# Minibinder variants against a bacterial DUF2958 domain-containing protein

Target sequence: MKMMTKELVSAFAKQGDTDGKGEEKTQVLAHFFTGSWDWWATEYDPKDRVFFGLVKGFEVELGSFSLDELEQNSCNVKPFGGVERDLYWQPKSLAEVRRSINGNGR

Starting binder sequence: SRKEIKEAQYTLTGLAIIMQSRLQEIAENGGGEIRERAERAIEALKNAYREIREELRELLAAA

Predicted complex (target, then binder):
């Protein structure tokens, strides 16, 4: 499956650098997942092929992760099959994503 | 080489995902000491992952 599309490259370029926007206004434009790991991307640098966003792995924290890293793990990550791009993702704010992670805990 | 360093980064991510999943299953299916040791192993894995990821980032910058 494709982890990146021309449409996504354009969407990330339009949003640009999200520093200073605040999490209510910063849009998560793509979501990737496998097993208990999630990557919610808010920025993408096409030169370096690097995302910035929220990563749920061992912790929930902001960080960088590369497109190559996701593609190389798109298969052969047993028992899950590999990293997938969420094809049903509808853009929502980073604040909304954080609330959905925490909302079940009340 | 840069290629080797990048491949190690990708491998580290895959290993972290797999090992965390297996240790979480051990913890969920076990109780008492088994669960406690599995949870400590997950914490050790997290710390190792962060440290190795940082060193790989530095190696890539130096290459």
């Amino acid at each position: 499956m494709k982890m990146m599309t021309k449409e996504l490259v354009s969407a990330f370029a339009k949003q640009g650098d999200t520093d200073g926007k605040g999490e209510e206004k910063t849009q998560v434009l793509a979501h990737f997942f496998t097993g208990s790991w999630d990557w919610w991307a808010t920025e993408y640098d096409p030169k370096d092929r690097v995302f910035f966003g929220l990563v749920k792995g061992f912790e929930v924290e902001l960080g960088s992760f590369s497109l190559d890293e996701l593609e190389q793990n798109s298969c052969n990550v047993k028992p899950f099959g590999g990293v997938e791009r969420d094809l049903y993702w509808q853009p929502k704010s980073l604040a909304e994503v954080r609330r959905s992670i925490n909302g079940n805990g009340r | 080489s840069r290629k080797e360093i990048k491949e190690a980064q990708y491998t580290l991510t895959g290993l972290a995902i797999i090992m965390q999943s297996r240790l979480q299953e051990i913890a969920e299916n076990g109780g008492g000491e088994i669960r406690e040791r599995a949870e400590r192993a997950i914490e050790a894995l997290k710390n190792a992952y962060r440290e190795i990821r940082e060193e790989l980032r530095e190696l890539l910058a130096a290459a």

All structures and binding outcomes here were computed, and none was checked by experiment.

## Gly14 to Gln and Ile17 to Leu

In the binder's first helix, Gly14 grazed target Asn73 and Val77, while Ile17 packed against target Thr34, Trp37, Trp39, Val77 and Phe80. With Gln14 and Leu17, the binder was predicted to bind far less avidly than its parent, the starting design.

No reliable binding arrangement emerged. Glutamine may have crowded a close approach, or leucine's different branching may have fitted the tryptophans poorly.

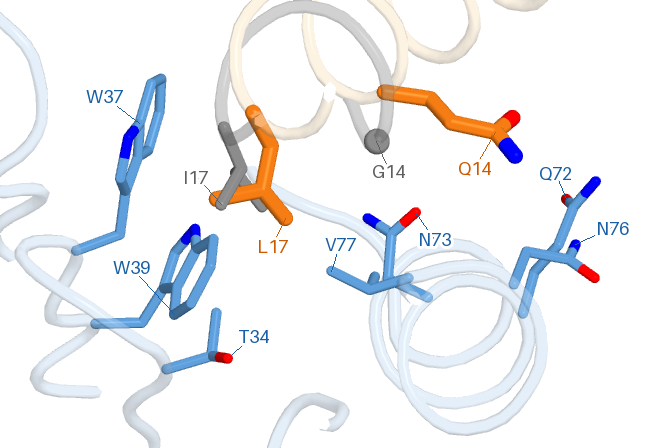
Gly14 to Gln and Ile17 to Leu near target Trp37, Trp39, Asn73 and Val77, with old side chains gray, new ones orange and target residues blue. Throughout, dashed lines are the polar contacts of just the one model drawn; the discussion ignores those that don't recur across predictions.

## Tyr49 to Leu

Tyr49, in the binder's second helix, lay against target Trp37 and Phe58. Under the mutation to leucine, predicted binding was worse.

Leu49 reached only Phe58. Binder Thr11 gained a hydrogen bond to target Gln72, but binder Ala16 lost Trp37 and binder Arg53 lost its salt bridge to target Glu69. Leucine was probably too short to replace a ring spanning both aromatic residues.

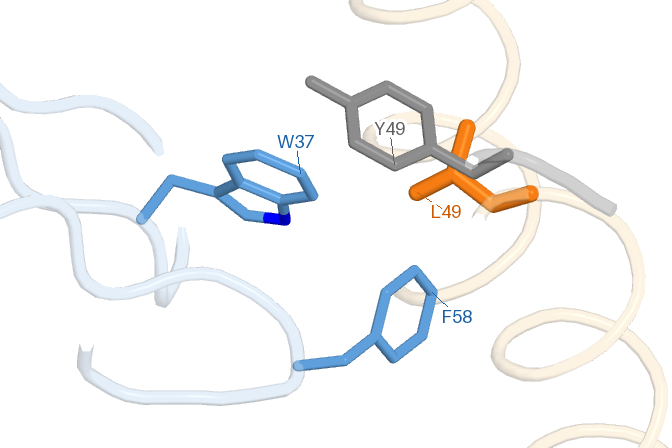
Tyr49 to Leu beside target Trp37 and Phe58.

## Ala16 to Leu and Ser21 to Gln

Binder Ala16 touched target Trp37 and Phe58, and Ser21, further along the first helix, touched target Phe80. Modelling of Leu16 with Gln21 indicated severely impaired binding.

The binder could not be placed with confidence. Both side chains grew, and leucine may have overfilled a gap suited to a methyl group, although glutamine could also have been responsible.

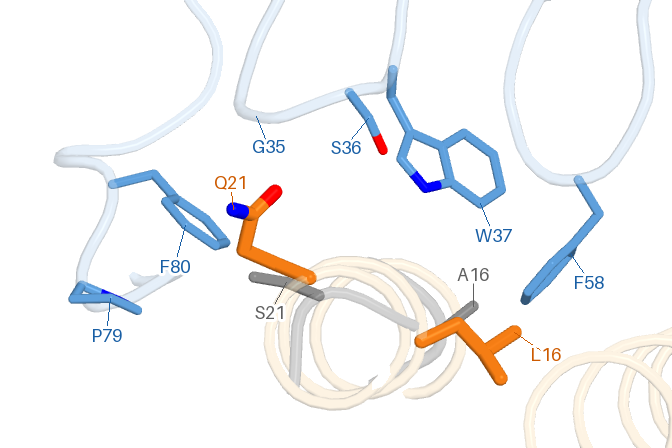
Ala16 to Leu and Ser21 to Gln near target Trp37, Phe58 and Phe80.

## Ile17 to Met and Tyr49 to Glu

Binder Ile17 and Tyr49 both contacted target Trp37, from different helices. With Met17 and Glu49, the binder was expected to bind less avidly.

Met17 kept target Thr34 and Trp37 and added Asn73, but lost Trp39, Val77 and Phe80. Glu49 touched only target Phe58. The binder shifted, carrying its Tyr10 from target Asp68, Gln72 and Asn73 to Val50, Ser64 and Phe65. Reduced nonpolar packing and a charge beside an aromatic ring were both plausible costs.

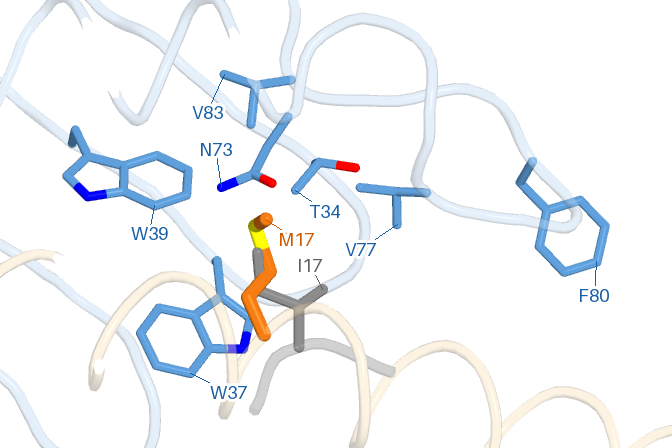
Ile17 to Met near target Thr34, Trp37, Trp39 and Asn73.

## Thr13 to Phe and Lys46 to Val

Binder Thr13 hydrogen-bonded to target Glu69. On the second helix, Lys46 packed against target Phe58 and Glu59, forming a salt bridge with the latter. Under Phe13 and Val46, computed binding was worse.

Phe13 contacted target Trp39, Glu69, Leu70 and Asn73, and Val46 kept only Phe58. Binder Gln24 gained a hydrogen bond to target Ser36, but binder Ala16 left Trp37, and Ile17 and Ile18 left target Val77. The new ring apparently did not make up for the lost packing and polar bonds.

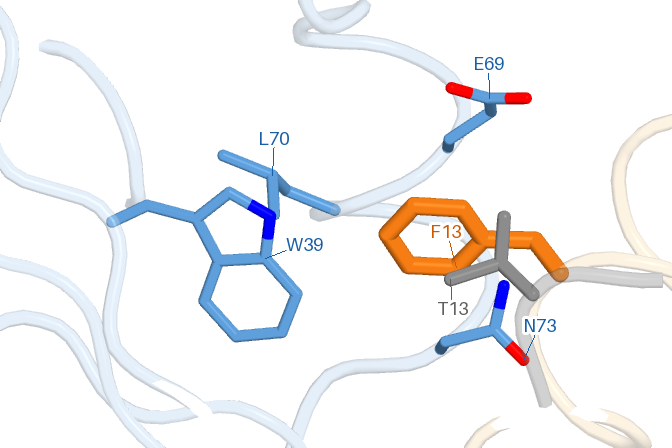
Thr13 to Phe among target Trp39, Glu69, Leu70 and Asn73.

## Thr13 to Arg and Ala16 to Tyr

These binder positions sat a helical turn apart, Thr13 against target Glu69 and Ala16 against target Trp37 and Phe58. The prediction for Arg13 with Tyr16 was greatly impaired binding.

No dependable complex was obtained. Arginine could in principle pair with Glu69, but such bulky neighbours may have held the helix off the target.

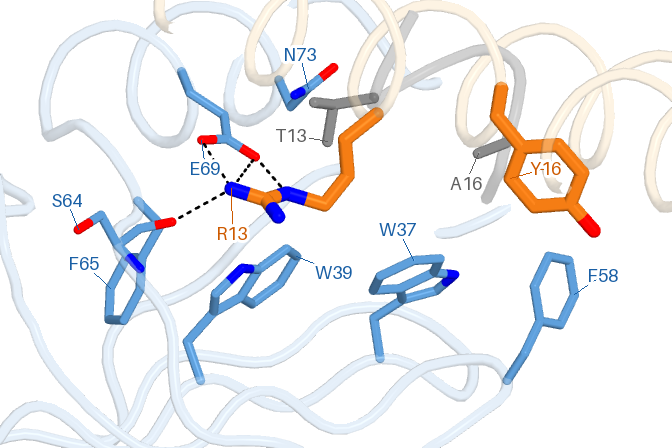
Thr13 to Arg and Ala16 to Tyr near target Trp37, Phe58 and Glu69.

## Ser21 to Asn

Binder Ser21 rested against Phe80 in a target loop. With asparagine there, the binder was predicted to bind much as before, and the parent was kept.

Asn21 retained Phe80, while binder Arg53 switched its salt bridge from target Glu69 to Glu61. Exchanging one small polar side chain for another seemingly changed little.

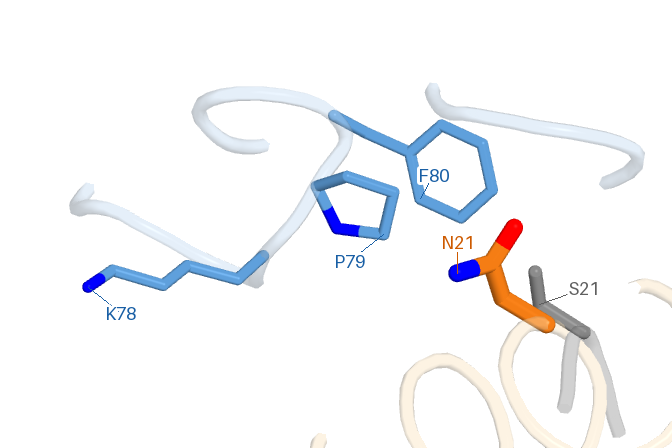
Ser21 to Asn beside target Lys78, Pro79 and Phe80.

## Ile17 to Met and Tyr49 to Asp

Binder Ile17 lay on the patch around target Trp37 and Trp39, and Tyr49 spanned Trp37 and Phe58. Under Met17 and Asp49, modelled binding was worse.

Met17 this time retained target Thr34, both tryptophans and Phe80, exchanging Val77 for Asn73. Asp49 touched only Phe58, and binder Arg53 lost its salt bridge to target Glu69. As with leucine and glutamate, position 49 no longer reached Trp37, a likely contributor, though methionine's share was unresolved.

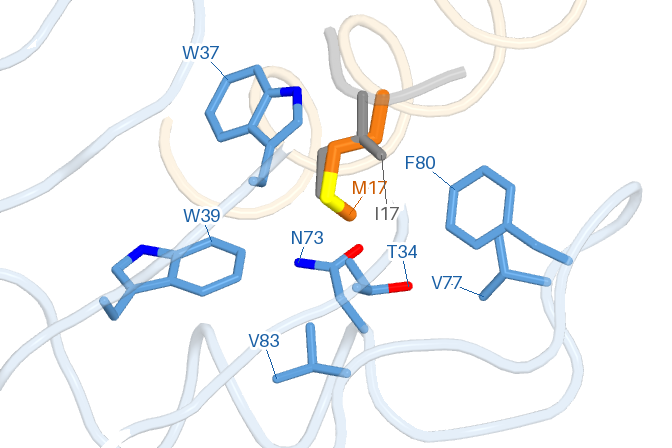
Ile17 to Met near target Trp37, Trp39, Asn73 and Phe80.

## Ile17 to Gly

This mutation removed the binder side chain that contacted target Thr34, Trp37, Trp39, Val77 and Phe80. The calculation for Gly17 pointed to drastically impaired binding.

The binder found no convincing position. Glycine offers the tryptophans no side chain and tends to destabilize helices, and either could explain the loss.

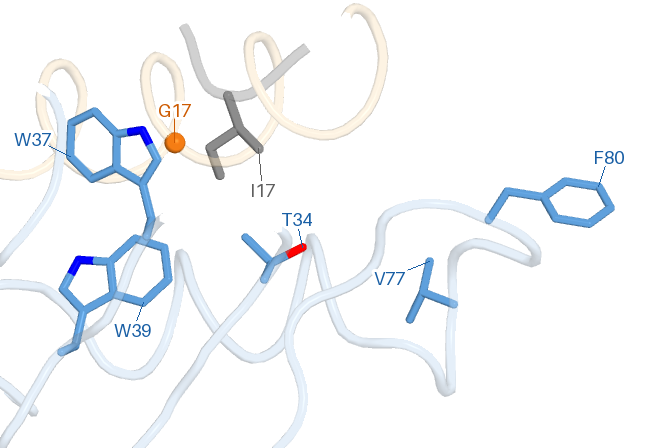
Ile17 to Gly facing target Thr34, Trp37, Trp39, Val77 and Phe80.

## Tyr10 to Lys

Binder Tyr10 packed on Asp68, Glu69 and Gln72 of a target helix and made a backbone hydrogen bond to Asn73. With lysine, the binder was expected to bind about as avidly, so the parent stayed.

Lys10 preserved all these contacts, though binder Ile17 lost target Val77. In this orientation, a long side chain apparently served as well as a ring against the polar surface.

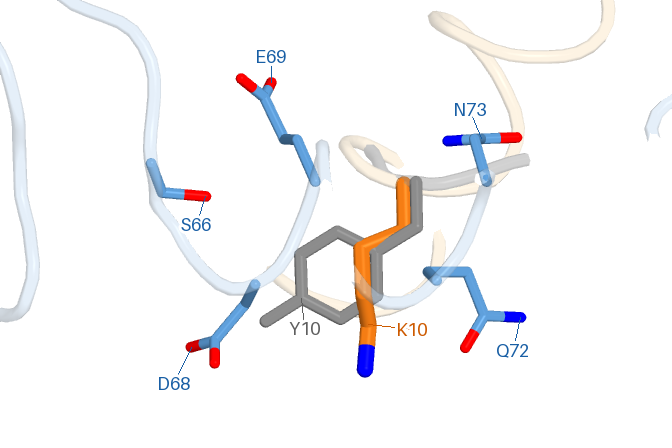
Tyr10 to Lys beside target Asp68, Glu69, Gln72 and Asn73.

## Ile17 to Gln and Arg53 to Met

Binder Ile17 covered the target's tryptophan patch, and Arg53, on the second helix, formed a salt bridge with target Glu69. Under Gln17 and Met53, predicted binding was worse.

Gln17 kept only target Thr34 and Trp37, and Met53 had no lasting contact. The binder again shifted its Tyr10 toward target Val50, Ser64 and Phe65. Placing an amide on a largely nonpolar patch and removing a charge near the glutamates could each have hurt.

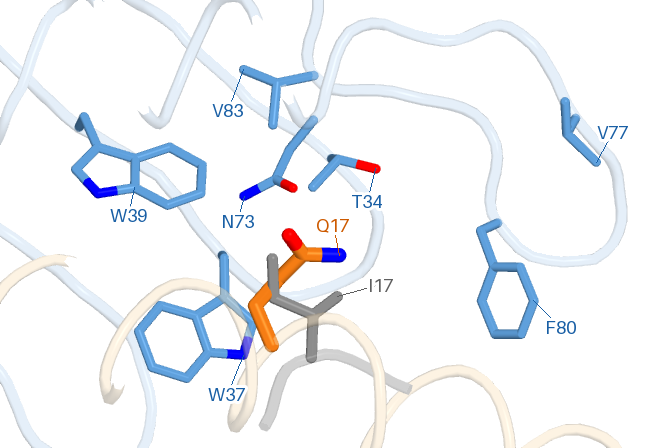
Ile17 to Gln near target Thr34, Trp37, Trp39 and Phe80.

## Arg22 to Tyr

Arg22, in the binder's first helix, made no consistent contact with the target. Modelling of Tyr22 showed improved binding, and this variant became the parent.

Tyr22 only brushed target Pro79. Binder Tyr10 gained packing and a hydrogen bond with target Ser66, and binder Thr11 bonded to target Gln72. Binder Ala16 lost Trp37, and Lys46 stopped packing on target Glu59. So light a contact at the mutated site did not readily explain the gain.

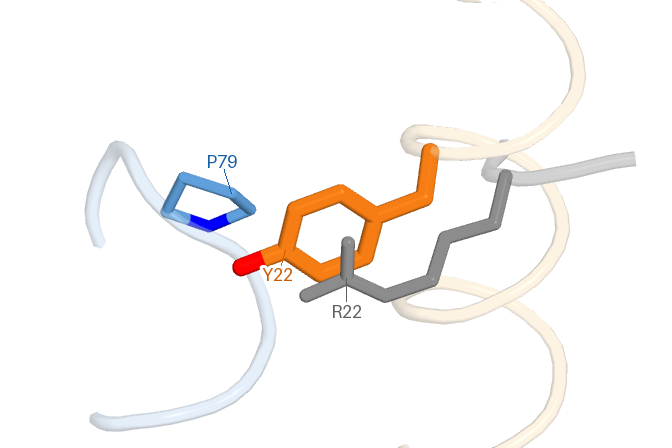
Arg22 to Tyr beside target Pro79.

## Ile17 to Ala and Ser21 to Val

In the Tyr22 parent, binder Ile17 touched target Thr34, Trp37, Trp39 and Val77, while Ser21 had no persistent partner. With Ala17 and Val21, the binder was predicted to bind more avidly, and both were carried forward.

Ala17 retained the tryptophans, and Val21 packed on target Thr34, Phe80 and Gly81. The binder shifted, with Tyr10 leaving target Asp68 and Gln72 for Val50, Ser64 and Phe65. Alanine, which unlike glycine favors a helix and supplies a methyl group, may have let the helix settle while valine took over the nonpolar packing a turn away. Neither was tested alone, and similar shifts had accompanied poorer predictions.

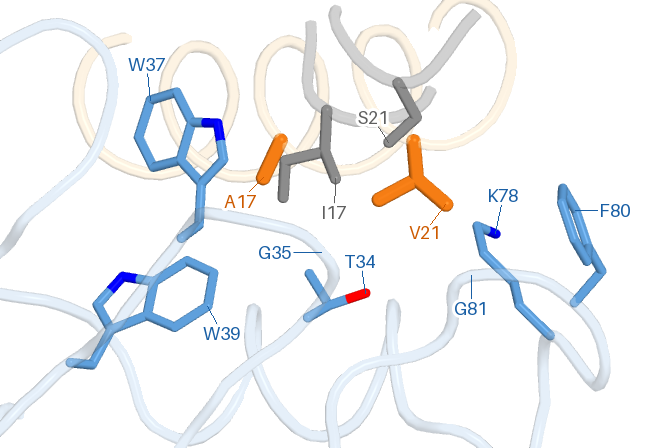
Ile17 to Ala and Ser21 to Val near target Thr34, Trp37, Trp39, Phe80 and Gly81.

## Glu4 to Leu and Arg53 to Lys

Binder Glu4, near the start of the first helix, had no regular target contact. Arg53 by now formed salt bridges with target Glu59 and Glu61. Under Leu4 and Lys53, computed binding was better, and this variant became the parent.

Lys53 kept both salt bridges, and Leu4 likewise engaged nothing on the target. The contacts did not explain the improvement or show which mutation mattered.

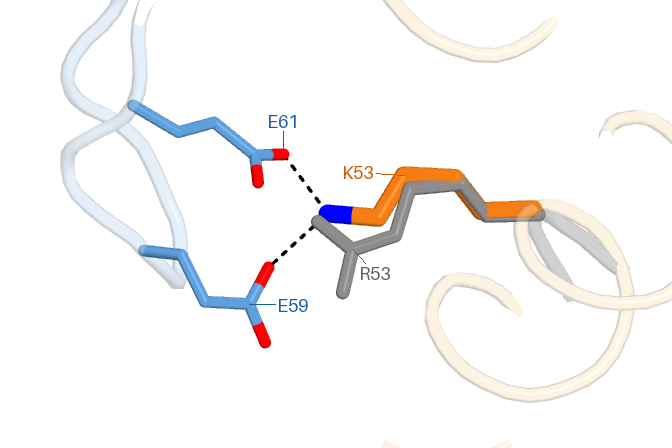
Arg53 to Lys beside target Glu59 and Glu61.

## Ala17 to Val and Lys46 to Tyr

Binder Ala17 sat against target Trp37 and Trp39, and Lys46 against target Phe58. The prediction for Val17 with Tyr46 was sharply impaired binding.

Val17 gained target Thr34 but lost Trp39. Tyr46 kept Phe58 and added packing and a hydrogen bond with target Glu59. The binder shifted, returning Tyr10 to target Asp68, Gln72 and Asn73. Added bulk at either site may have disturbed the fit reached with Ala17 and Val21.

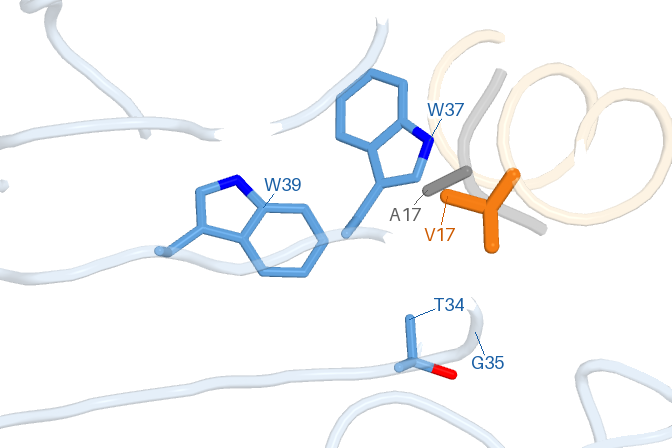
Ala17 to Val near target Thr34, Gly35, Trp37 and Trp39.

## Ala16 to Pro and Tyr49 to Arg

In the parent, binder Ala16 touched target Trp37, and Tyr49 touched both Trp37 and Phe58. With Pro16 and Arg49, the binder was expected to bind far less avidly.

Both kept those contacts, and Arg49 added a salt bridge to target Glu61. However, binder Tyr10 lost target Phe65 and Glu69, and binder Thr13 lost Trp37. Proline, which lacks a backbone amide hydrogen, may have distorted the first helix, although a cost from arginine could not be excluded.

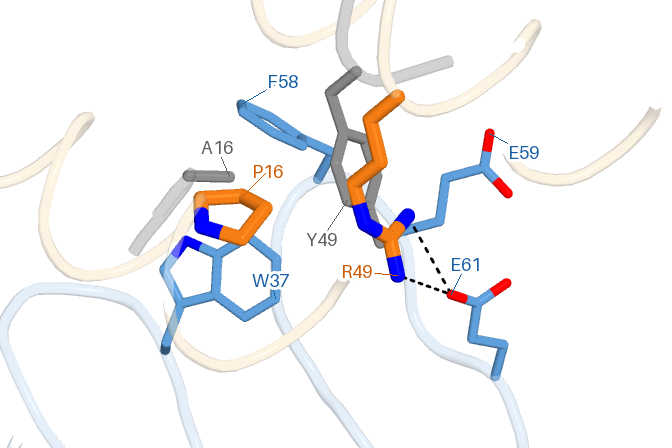
Ala16 to Pro and Tyr49 to Arg near target Trp37, Phe58, Glu59 and Glu61.

## The final design

The best design combined Glu4 to Leu, Ile17 to Ala, Ser21 to Val, Arg22 to Tyr and Arg53 to Lys. Its interface was modelled with confidence, and its predicted binding was far better than that of the starting design.

Final binder sequence: SRKLIKEAQYTLTGLAAIMQVYLQEIAENGGGEIRERAERAIEALKNAYREIKEELRELLAAA

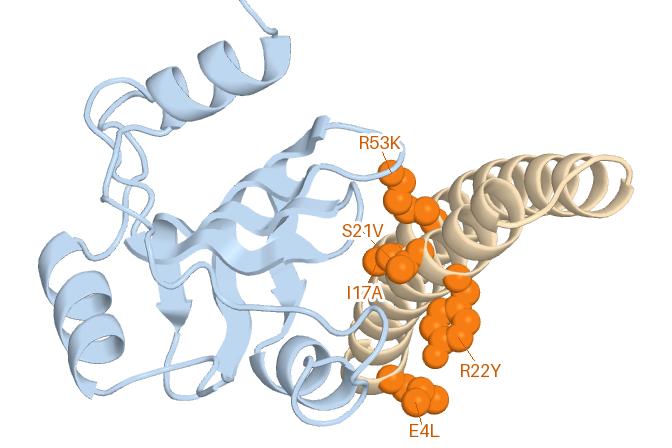
The whole final complex, with the target pale blue, the binder pale orange and side chains that differ from the start as orange spheres.

## What the predictions favored

The interface centred on target Trp37, Trp39 and Phe58. The predictions favored compact binder residues over the tryptophans: Thr13, Ala16 and, when paired with Val21, Ala17. Binder Gln20 hydrogen-bonded to Trp37, while Gln20, Leu45 and Lys46 packed on Phe58. Tyrosine was preferred at binder position 49, spanning Trp37 and Phe58; leucine alone there weakened predicted binding.

Around target Phe80, the favored design placed a small nonpolar Val21, with Tyr22 and Glu25 also packing on the ring. Binder Tyr10 lay across target Val50, Ser64, Phe65, Ser66 and Glu69, although lysine had served equally well in the starting orientation. Positive charges at binder positions 50 and 53 complemented target Glu59, with Lys53 also reaching Glu61.

The predictions argued against glycine at binder position 17. They also disfavored variants with bulk at 13, 14 or 16, proline at 16, acids at 49, or valine or tyrosine at 46, though that evidence came entirely from paired mutations.